Substitutions in a Helical Minibinder Against a DUF4351 Protein

The surface this binder covers is mostly helical, with leucine, isoleucine and aromatic side chains lying among polar and charged ones. It belongs to a DUF4351 domain-containing protein from Cyanophyceae, and the sequence may represent just one domain. The binder has 77 residues and two helices. Every structure and every verdict on binding here comes from computation, with no experiment behind it.

Target sequence: MRLWEQPTEIFLQRPGLLPYAVLSQTSDRAAILGKVAQAIDALPDRQQQSNLAAASGILSGLVLDKQVIQRVLRRELMQESVIYQELREEAREEVRQEERLEEARSLILRQLTRKVGEISATAKLQIEALSLTQLEELGEALLNFTTQADLNGWLERSPK

Starting binder: NSHPSEAEKRYLKRRAARLEKAIKILEPESAKELAEMAEPAEDGSEDAIKEYEEIRRLMSEILSELKKLLRFLRENS

Modelled complex:
């Protein structure tokens, strides 16, 4: 409770405190997240931008409704469908995101097979470990591939 | 009907992992902000000291509550 009463402005004034702003008790969380995003975009360090955006998004998604969290903690509301509906909807969103990732992998593997032939099991494992952003980069790079060596070279250069 | 499914338990476990990631980002960022505030508070006005202590207290309380939530998610996943 006390955590949710803190003034939003204190958190917005300092870069390291920006993710805490999404936890403040205001009536308009979308407006707060917009201000946080704007402040993050103004930062000079790209790695800091990425980290703070990730923390802000995670906190916003986990602590959206304190009533839901309080119901889970009380356990006498175990039959309360609102709590399970919220958790199920978040699970469905994660499944949809994972399906998008799997679809991208499948498309990339088909395109690679057409460009360089059969893909080794080791290369398939490396491709399955790639993020969606890395798969998109591979999708553009593969347009210029002609051999398996081109793929292996790209995979060796890619950060993970 | 009130018991979470295996899919819901896996979701809670993933949410706990995401919260842990957020805490691992927040702790060093909070420490950096406190260090930057400490120099003005040592040399500065009573207002600077007061701001430093307020933010130090708030960040400690918030991180404590997030860690309690993380423990709860782990115990129920």
């Amino acid at each position: 409770m006390r955590l949710w009463e803190q003034p939003t402005e204190i958190f917005l004034q300092r870069p390291g405190l920006l993710p805490y702003a999404v936890l403040s008790q205001t009536s308009d969380r979308a407006a707060i997240l917009g201000k946080v995003a704007q402040a993050i975009d103004a930062l000079p360090d790209r790695q800091q931008q990425s980290n703070l955006a990730a923390a802000s998004g995670i906190l916003s998604g986990l602590v959206l409704d304190k009533q839901v969290i309080q119901r889970v903690l009380r356990r006498e509301l175990m039959q309360e469908s609102v709590i399970y509906q919220e958790l199920r909807e978040e699970a469905r969103e994660e499944v949809r995101q994972e399906e998008r990732l799997e679809e991208a992998r499948s498309l990339i593997l088909r395109q690679l097979t057409r460009k360089v032939g059969e893909i080794s099991a080791t290369a398939k494992l490396q491709i399955e470990a790639l993020s969606l952003t890395q798969l998109e980069e591979l999708g553009e790079a593969l347009l210029n591939f002609t051999t398996q060596a081109d793929l292996n070279g790209w995979l060796e250069r890619s950060p993970k | 009907n009130s018991h979470p499914s295996e899919a819901e338990k896996r979701y809670l476990k993933r949410r706990a992992a995401r919260l842990e990631k957020a805490i691992k980002i927040l702790e060093p960022e909070s420490a950096k902000e406190l260090a930057e505030m400490a120099e003005p508070a040592e040399d500065g006005s009573e207002d600077a000291i007061k701001e430093y202590e307020e933010i130090r207290r708030l960040m400690s309380e918030i991180l404590s509550e997030l860690k309690k939530l993380l423990r709860f998610l782990r115990e129920n996943s």

Each round alters the best design so far and is judged against it.

Q: Binder Arg18, in the first helix, rests against target Ile58. What happens on changing Arg18 to Asp?

A: The modelled interface improves, and Asp18 is carried forward. It still meets Ile58, but the binder repositions, with its Glu8 reaching target Ala91 and its Leu12 reaching Tyr84, while other contacts lapse. The benefit may come from this rearrangement, since the local contact does not explain it.

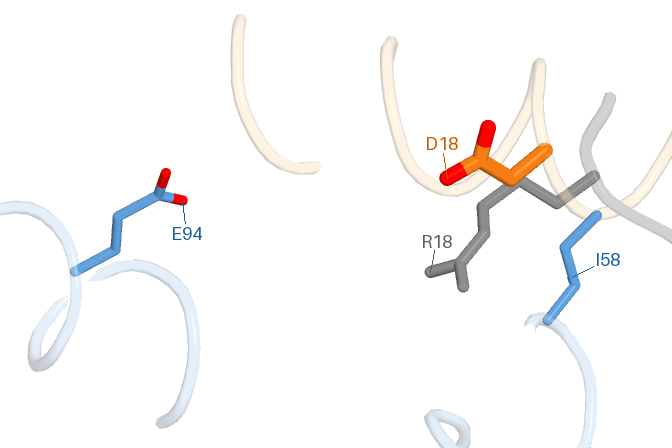
Arg18 to Asp near target Ile58 and Glu94, with the old side chain gray, the new one orange and target residues blue. In every panel, a dashed line is a polar contact in that particular model; a bond that most other predictions lack is treated as absent in the text.

Q: Binder Glu33, in the first helix, lies against target Arg14, Gly16 and Leu17, forming a salt bridge with Arg14 and a hydrogen bond to the Gly16 backbone. How does Glu33 to Met fare?

A: It is computed to be unfavorable, so Glu33 stays. Methionine keeps the same neighbors but makes neither polar bond, and the binder moves. Those lost bonds may matter in this particular design, though the movement clouds the cause.

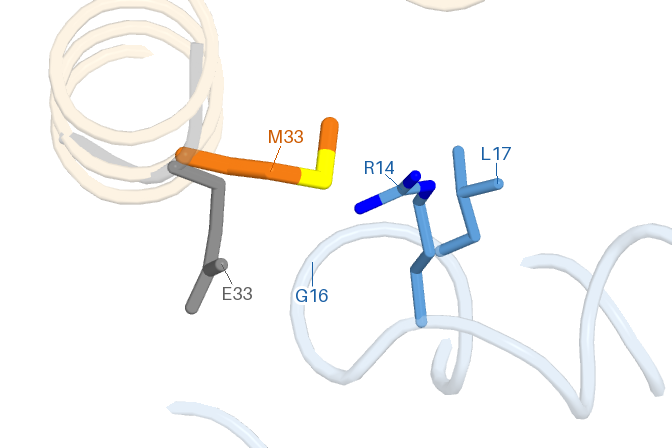
Glu33 to Met beside target Arg14, Gly16 and Leu17, with the old binder superimposed on the new pose.

Q: Binder Tyr11, in the first helix, hydrogen bonds to target Glu90 and also contacts Ala91 and Glu94. What about Tyr11 to Arg?

A: The prediction hardly changes, and Tyr11 is retained. Despite the nearby acids, arginine finds no lasting partner. The binder settles differently, and new contacts with target Leu59, Ile83 and Leu87 may offset the losses.

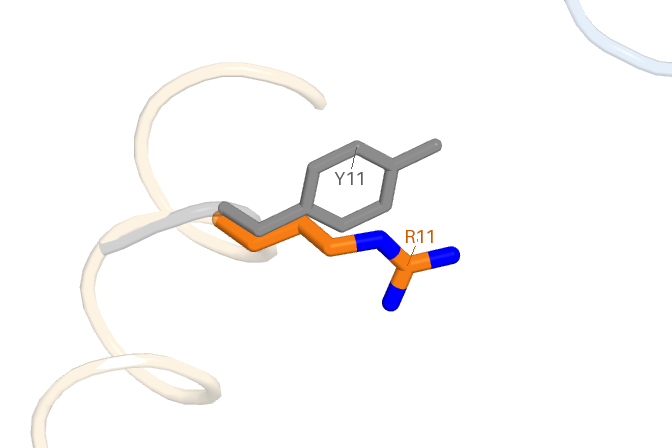
Tyr11 to Arg, with the old binder overlaid on the new pose and no target residue near enough to draw.

Q: Binder Lys21, in the first helix, touches target Ile58. What follows from Lys21 to Ile?

A: This substitution is predicted to be helpful and joins Asp18 in the best design so far. As the binder adjusts, Ile21 contacts target Ile58, Tyr84, Leu87 and Arg88. A branched hydrocarbon probably suits this largely nonpolar patch better than lysine, whose charged tip prefers water.

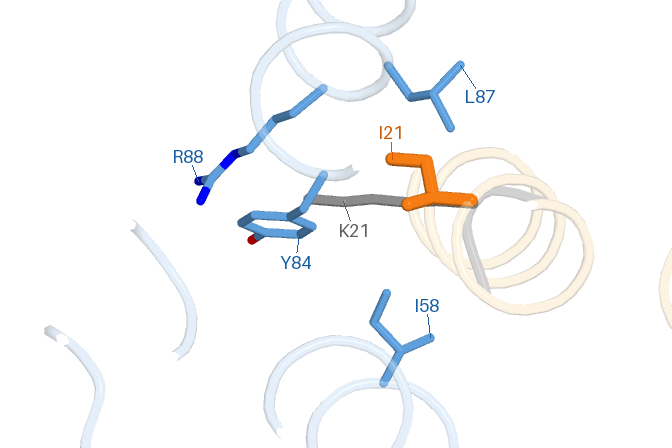
Lys21 to Ile among target Ile58, Tyr84, Leu87 and Arg88, with the old binder superimposed on the new pose.

Q: Binder Lys68, in the second helix, has no persistent contact with the target. Does Lys68 to Arg matter?

A: The modelled interface is essentially unchanged, and Lys68 remains. Arginine also finds no partner, as might be expected of a like-for-like exchange away from the target.

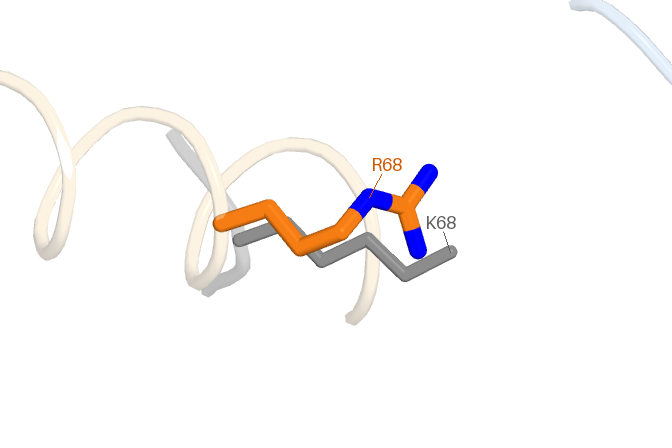
Lys68 to Arg, with no target residue within drawing range.

Q: Binder Glu6, in the first helix, has no regular partner. In the second, Glu51 forms a salt bridge with target Arg14, and Glu61 lies against Met1 and hydrogen bonds to its backbone. What if we combine Glu6 to Ser, Glu51 to Gln and Glu61 to Asn?

A: Together they are predicted to be harmless, but bring no gain and are dropped. Ser6 stays free, Gln51 hydrogen bonds to Arg14, and Asn61 only grazes Met1. A neutral bond may substitute for the salt bridge, though the individual effects cannot be separated.

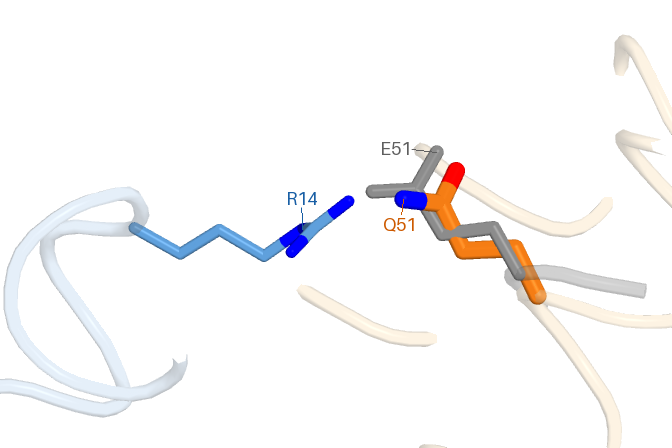
Glu51 to Gln beside target Arg14.

Q: Binder Glu29, in the first helix, hydrogen bonds to target Gln48 and leans on Leu52. What does Glu29 to Gly do?

A: The modelled interface deteriorates, so Glu29 is kept. Glycine holds neither contact, the binder moves, and its Ile21 loses target Tyr84 and Leu87. Removing the side chain probably removes an anchor, and glycine also tends to weaken helices.

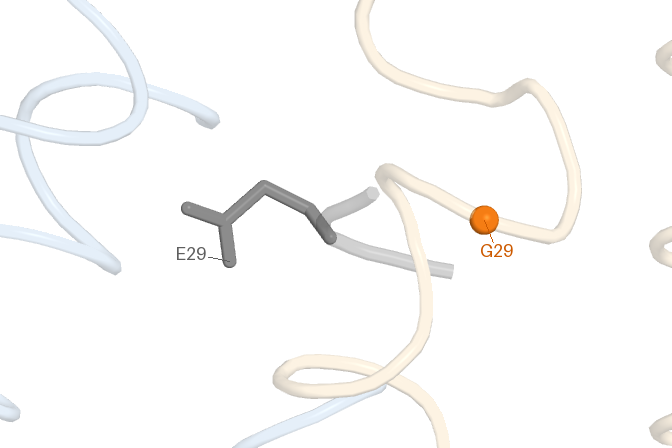
Glu29 to Gly, with the old binder overlaid on the new pose and no target residue close enough to show.

Q: Binder Pro40, in the first helix, makes no sustained target contact. How about Pro40 to Glu?

A: The computed result is about level, and Pro40 stays. Glu40 does form a salt bridge with target Arg14. That arginine already pairs with binder Glu33 and Glu51, so another acid may have little to add.

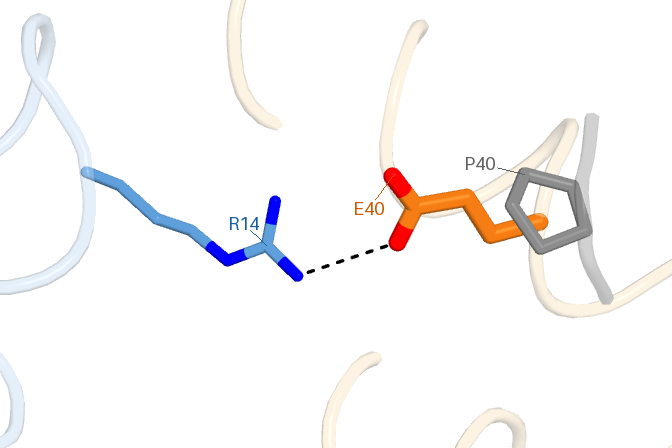
Pro40 to Glu next to target Arg14.

Q: Binder Leu63, in the second helix, just brushes target Tyr20. What comes of Leu63 to Tyr?

A: It is predicted to be neutral and is not adopted. Tyr63 gains a hydrogen bond to Tyr20, while binder Leu66 loses target Leu59. The gain and loss may cancel.

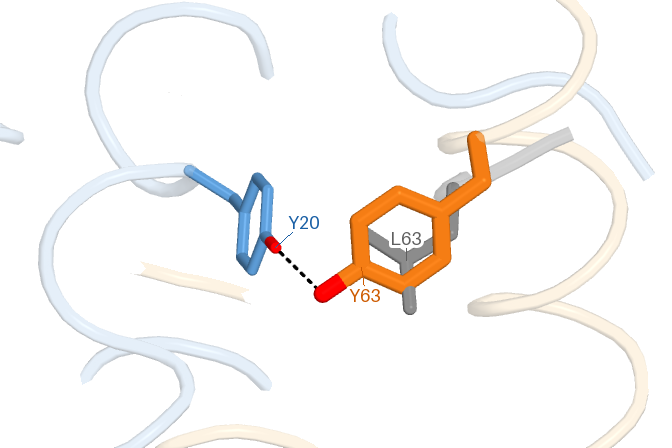
Leu63 to Tyr beside target Tyr20.

Q: Binder Ile21 sits against target Ile58, Tyr84, Leu87 and Arg88, Glu33 bonds to Arg14 and Gly16, and Leu63 skims Tyr20. What happens with Ile21 to Phe, Glu33 to Gly and Leu63 to Val together?

A: The set is computed to be strongly unfavorable and is discarded. The binder can no longer be placed reliably, so new contacts cannot be read. Phenylalanine might crowd its patch, and glycine gives up side-chain contacts and helix stability, but no single substitution can be blamed.

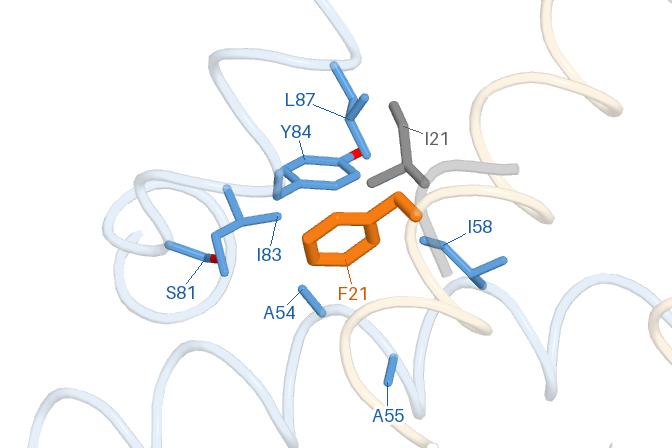
Ile21 to Phe with target Ala54, Ala55, Ile58, Ser81, Ile83, Tyr84 and Leu87.

Q: Binder Asp18 now makes only glancing contact with target Ile58. What does Asp18 to Glu change?

A: Very little in the prediction, so Asp18 stays. The longer acid meets Ile58 just as lightly, suggesting that its extra reach finds nothing useful.

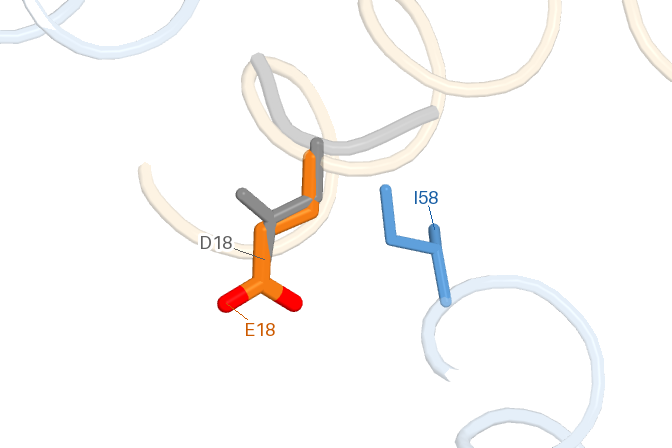
Asp18 to Glu near target Ile58.

Q: Binder Glu6 still lacks a stable partner on the target. How does Glu6 to Leu turn out?

A: The modelled interface holds steady, and Glu6 remains. Leucine makes no lasting contact either, and a hydrophobic side chain presumably needs a surface to cover before it can help.

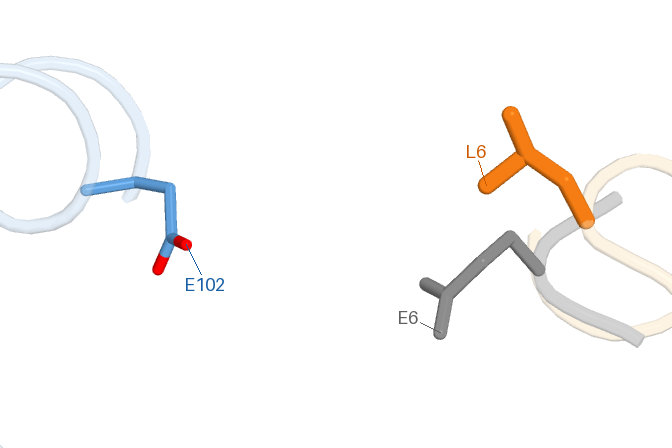
Glu6 to Leu near target Glu102.

Q: Binder Glu33 has its salt bridge with target Arg14 and its hydrogen bond to the Gly16 backbone. What about Glu33 to Leu?

A: It is predicted to be harmless, though without benefit, and is set aside. Leu33 lies against Arg14, Gly16 and Leu17, while binder Leu58 loses target Gln6. Nonpolar contact seems able to replace the polar bonds in this design.

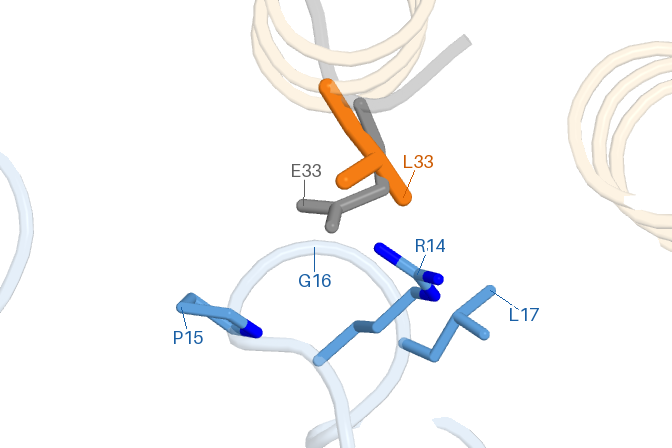
Glu33 to Leu beside target Arg14, Pro15, Gly16 and Leu17.

Q: Binder Glu29 bonds to target Gln48 and touches Leu52. What results from Glu29 to Met?

A: The substitution is predicted to be harmful, and Glu29 stays. Met29 contacts Asn51 and Leu52 but loses the Gln48 bond, and binder Ile25 loses target Ala55. Glycine and methionine both forfeit that hydrogen bond, which suggests that it matters more than bulk.

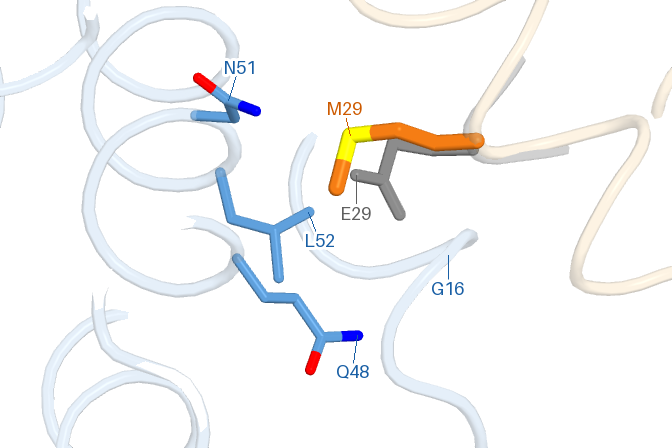
Glu29 to Met with target Gly16, Gln48, Asn51 and Leu52.

Q: Binder Arg15, in the first helix, contacts target Gly61 and hydrogen bonds to its backbone. In the second, Glu51 pairs with Arg14, and Leu58 meets Met1, Gln6 and Phe11. How do Arg15 to Lys, Glu51 to Asn and Leu58 to Met fare together?

A: The combination is computed to make little difference and is not kept. Lys15 preserves the backbone bond, Asn51 lets go of Arg14, and Met58 trades Gln6 for Ile10. Binder Ile55 also loses target Leu17. The Glu51 salt bridge appears dispensable, unless the other substitutions compensate.

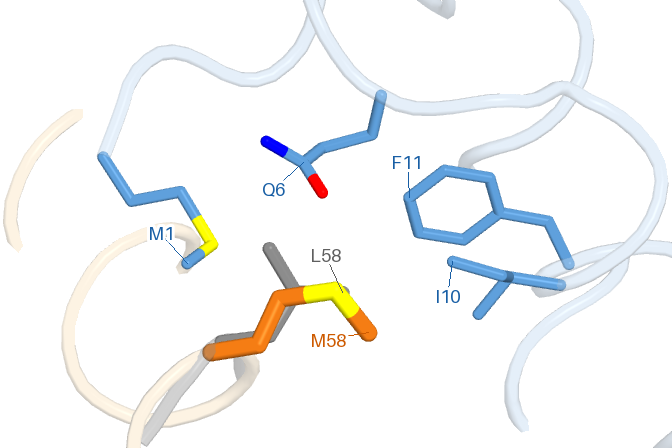
Leu58 to Met among target Met1, Gln6, Ile10 and Phe11.

Q: Binder Glu33 bonds to target Arg14 and Gly16, while Pro40 and the second helix's Leu73 have no consistent partners. What do Glu33 to Met, Pro40 to Glu and Leu73 to Tyr do together?

A: They are computed to be favorable, and all are carried forward. Met33 covers Arg14, Gly16 and Leu17, Glu40 forms a salt bridge with Arg14, and Tyr73 lightly touches Leu62. Perhaps Glu40 takes over the charge pairing while methionine supplies nonpolar contact. Yet Met33 alone was unfavorable in an earlier design, Glu40 alone was neutral, and Tyr73 is untested alone, so the credit belongs to the set.

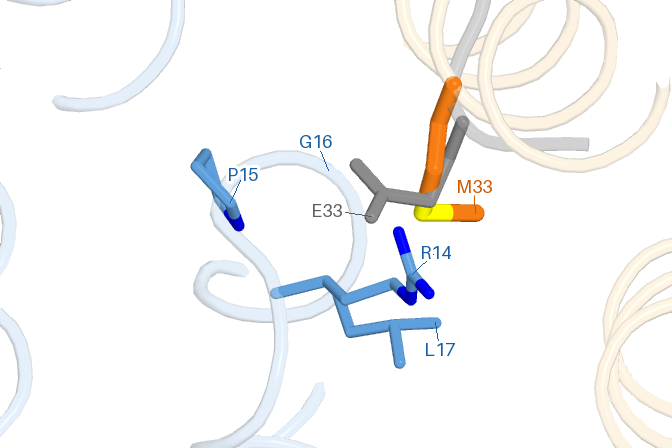
Glu33 to Met alongside target Arg14, Pro15, Gly16 and Leu17.

Q: Binder Met59, in the second helix, nestles against target Leu17 and Tyr20. What is the effect of Met59 to Val?

A: The predicted outcome is much the same, and Met59 is retained. The shorter valine scarcely reaches either residue, so close contact from this position may not be essential.

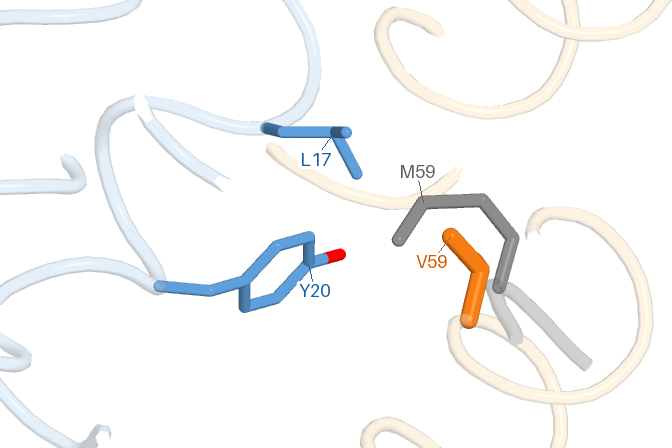
Met59 to Val near target Leu17 and Tyr20.

The best design overall carries Arg18 to Asp, Lys21 to Ile, Glu33 to Met, Pro40 to Glu and Leu73 to Tyr. Its interface is modelled with confidence and predicted to be far better than the starting one.

Final binder: NSHPSEAEKRYLKRRAADLEIAIKILEPESAKMLAEMAEEAEDGSEDAIKEYEEIRRLMSEILSELKKLLRFYRENS

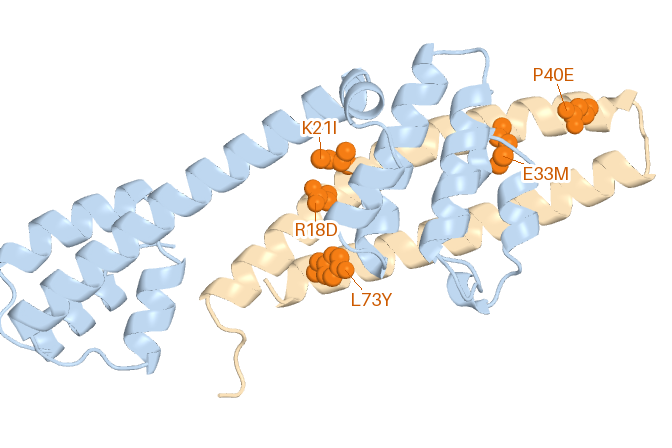
The whole final complex, with the target pale blue, the binder pale orange and side chains that differ from the start as orange spheres.

What does this target want? The predictions favor a nonpolar face on the binder's first helix, with isoleucine at 21 against target Ile58, Tyr84 and Leu87. Binder Ala22, Ile25 and Leu26 extend that face across target Ala55, Leu59 and Tyr20. The second helix adds Ile55, Leu58, Met59, Ile62, Leu66 and Leu69, though most of these supporting positions were never varied.

The predictions also favor glutamate at binder position 29, hydrogen bonding to target Gln48, and an acid over arginine at 18, for reasons the contacts leave unclear. Near target Arg14, they favor Met33 with Glu40, in a set that includes Tyr73. They argue against glycine or methionine at 29, against combining Phe21, Gly33 and Val63, and against assuming that Met33 helps by itself. The substitutions tried at 6 and 68, which make no lasting contact, offer no predicted gain.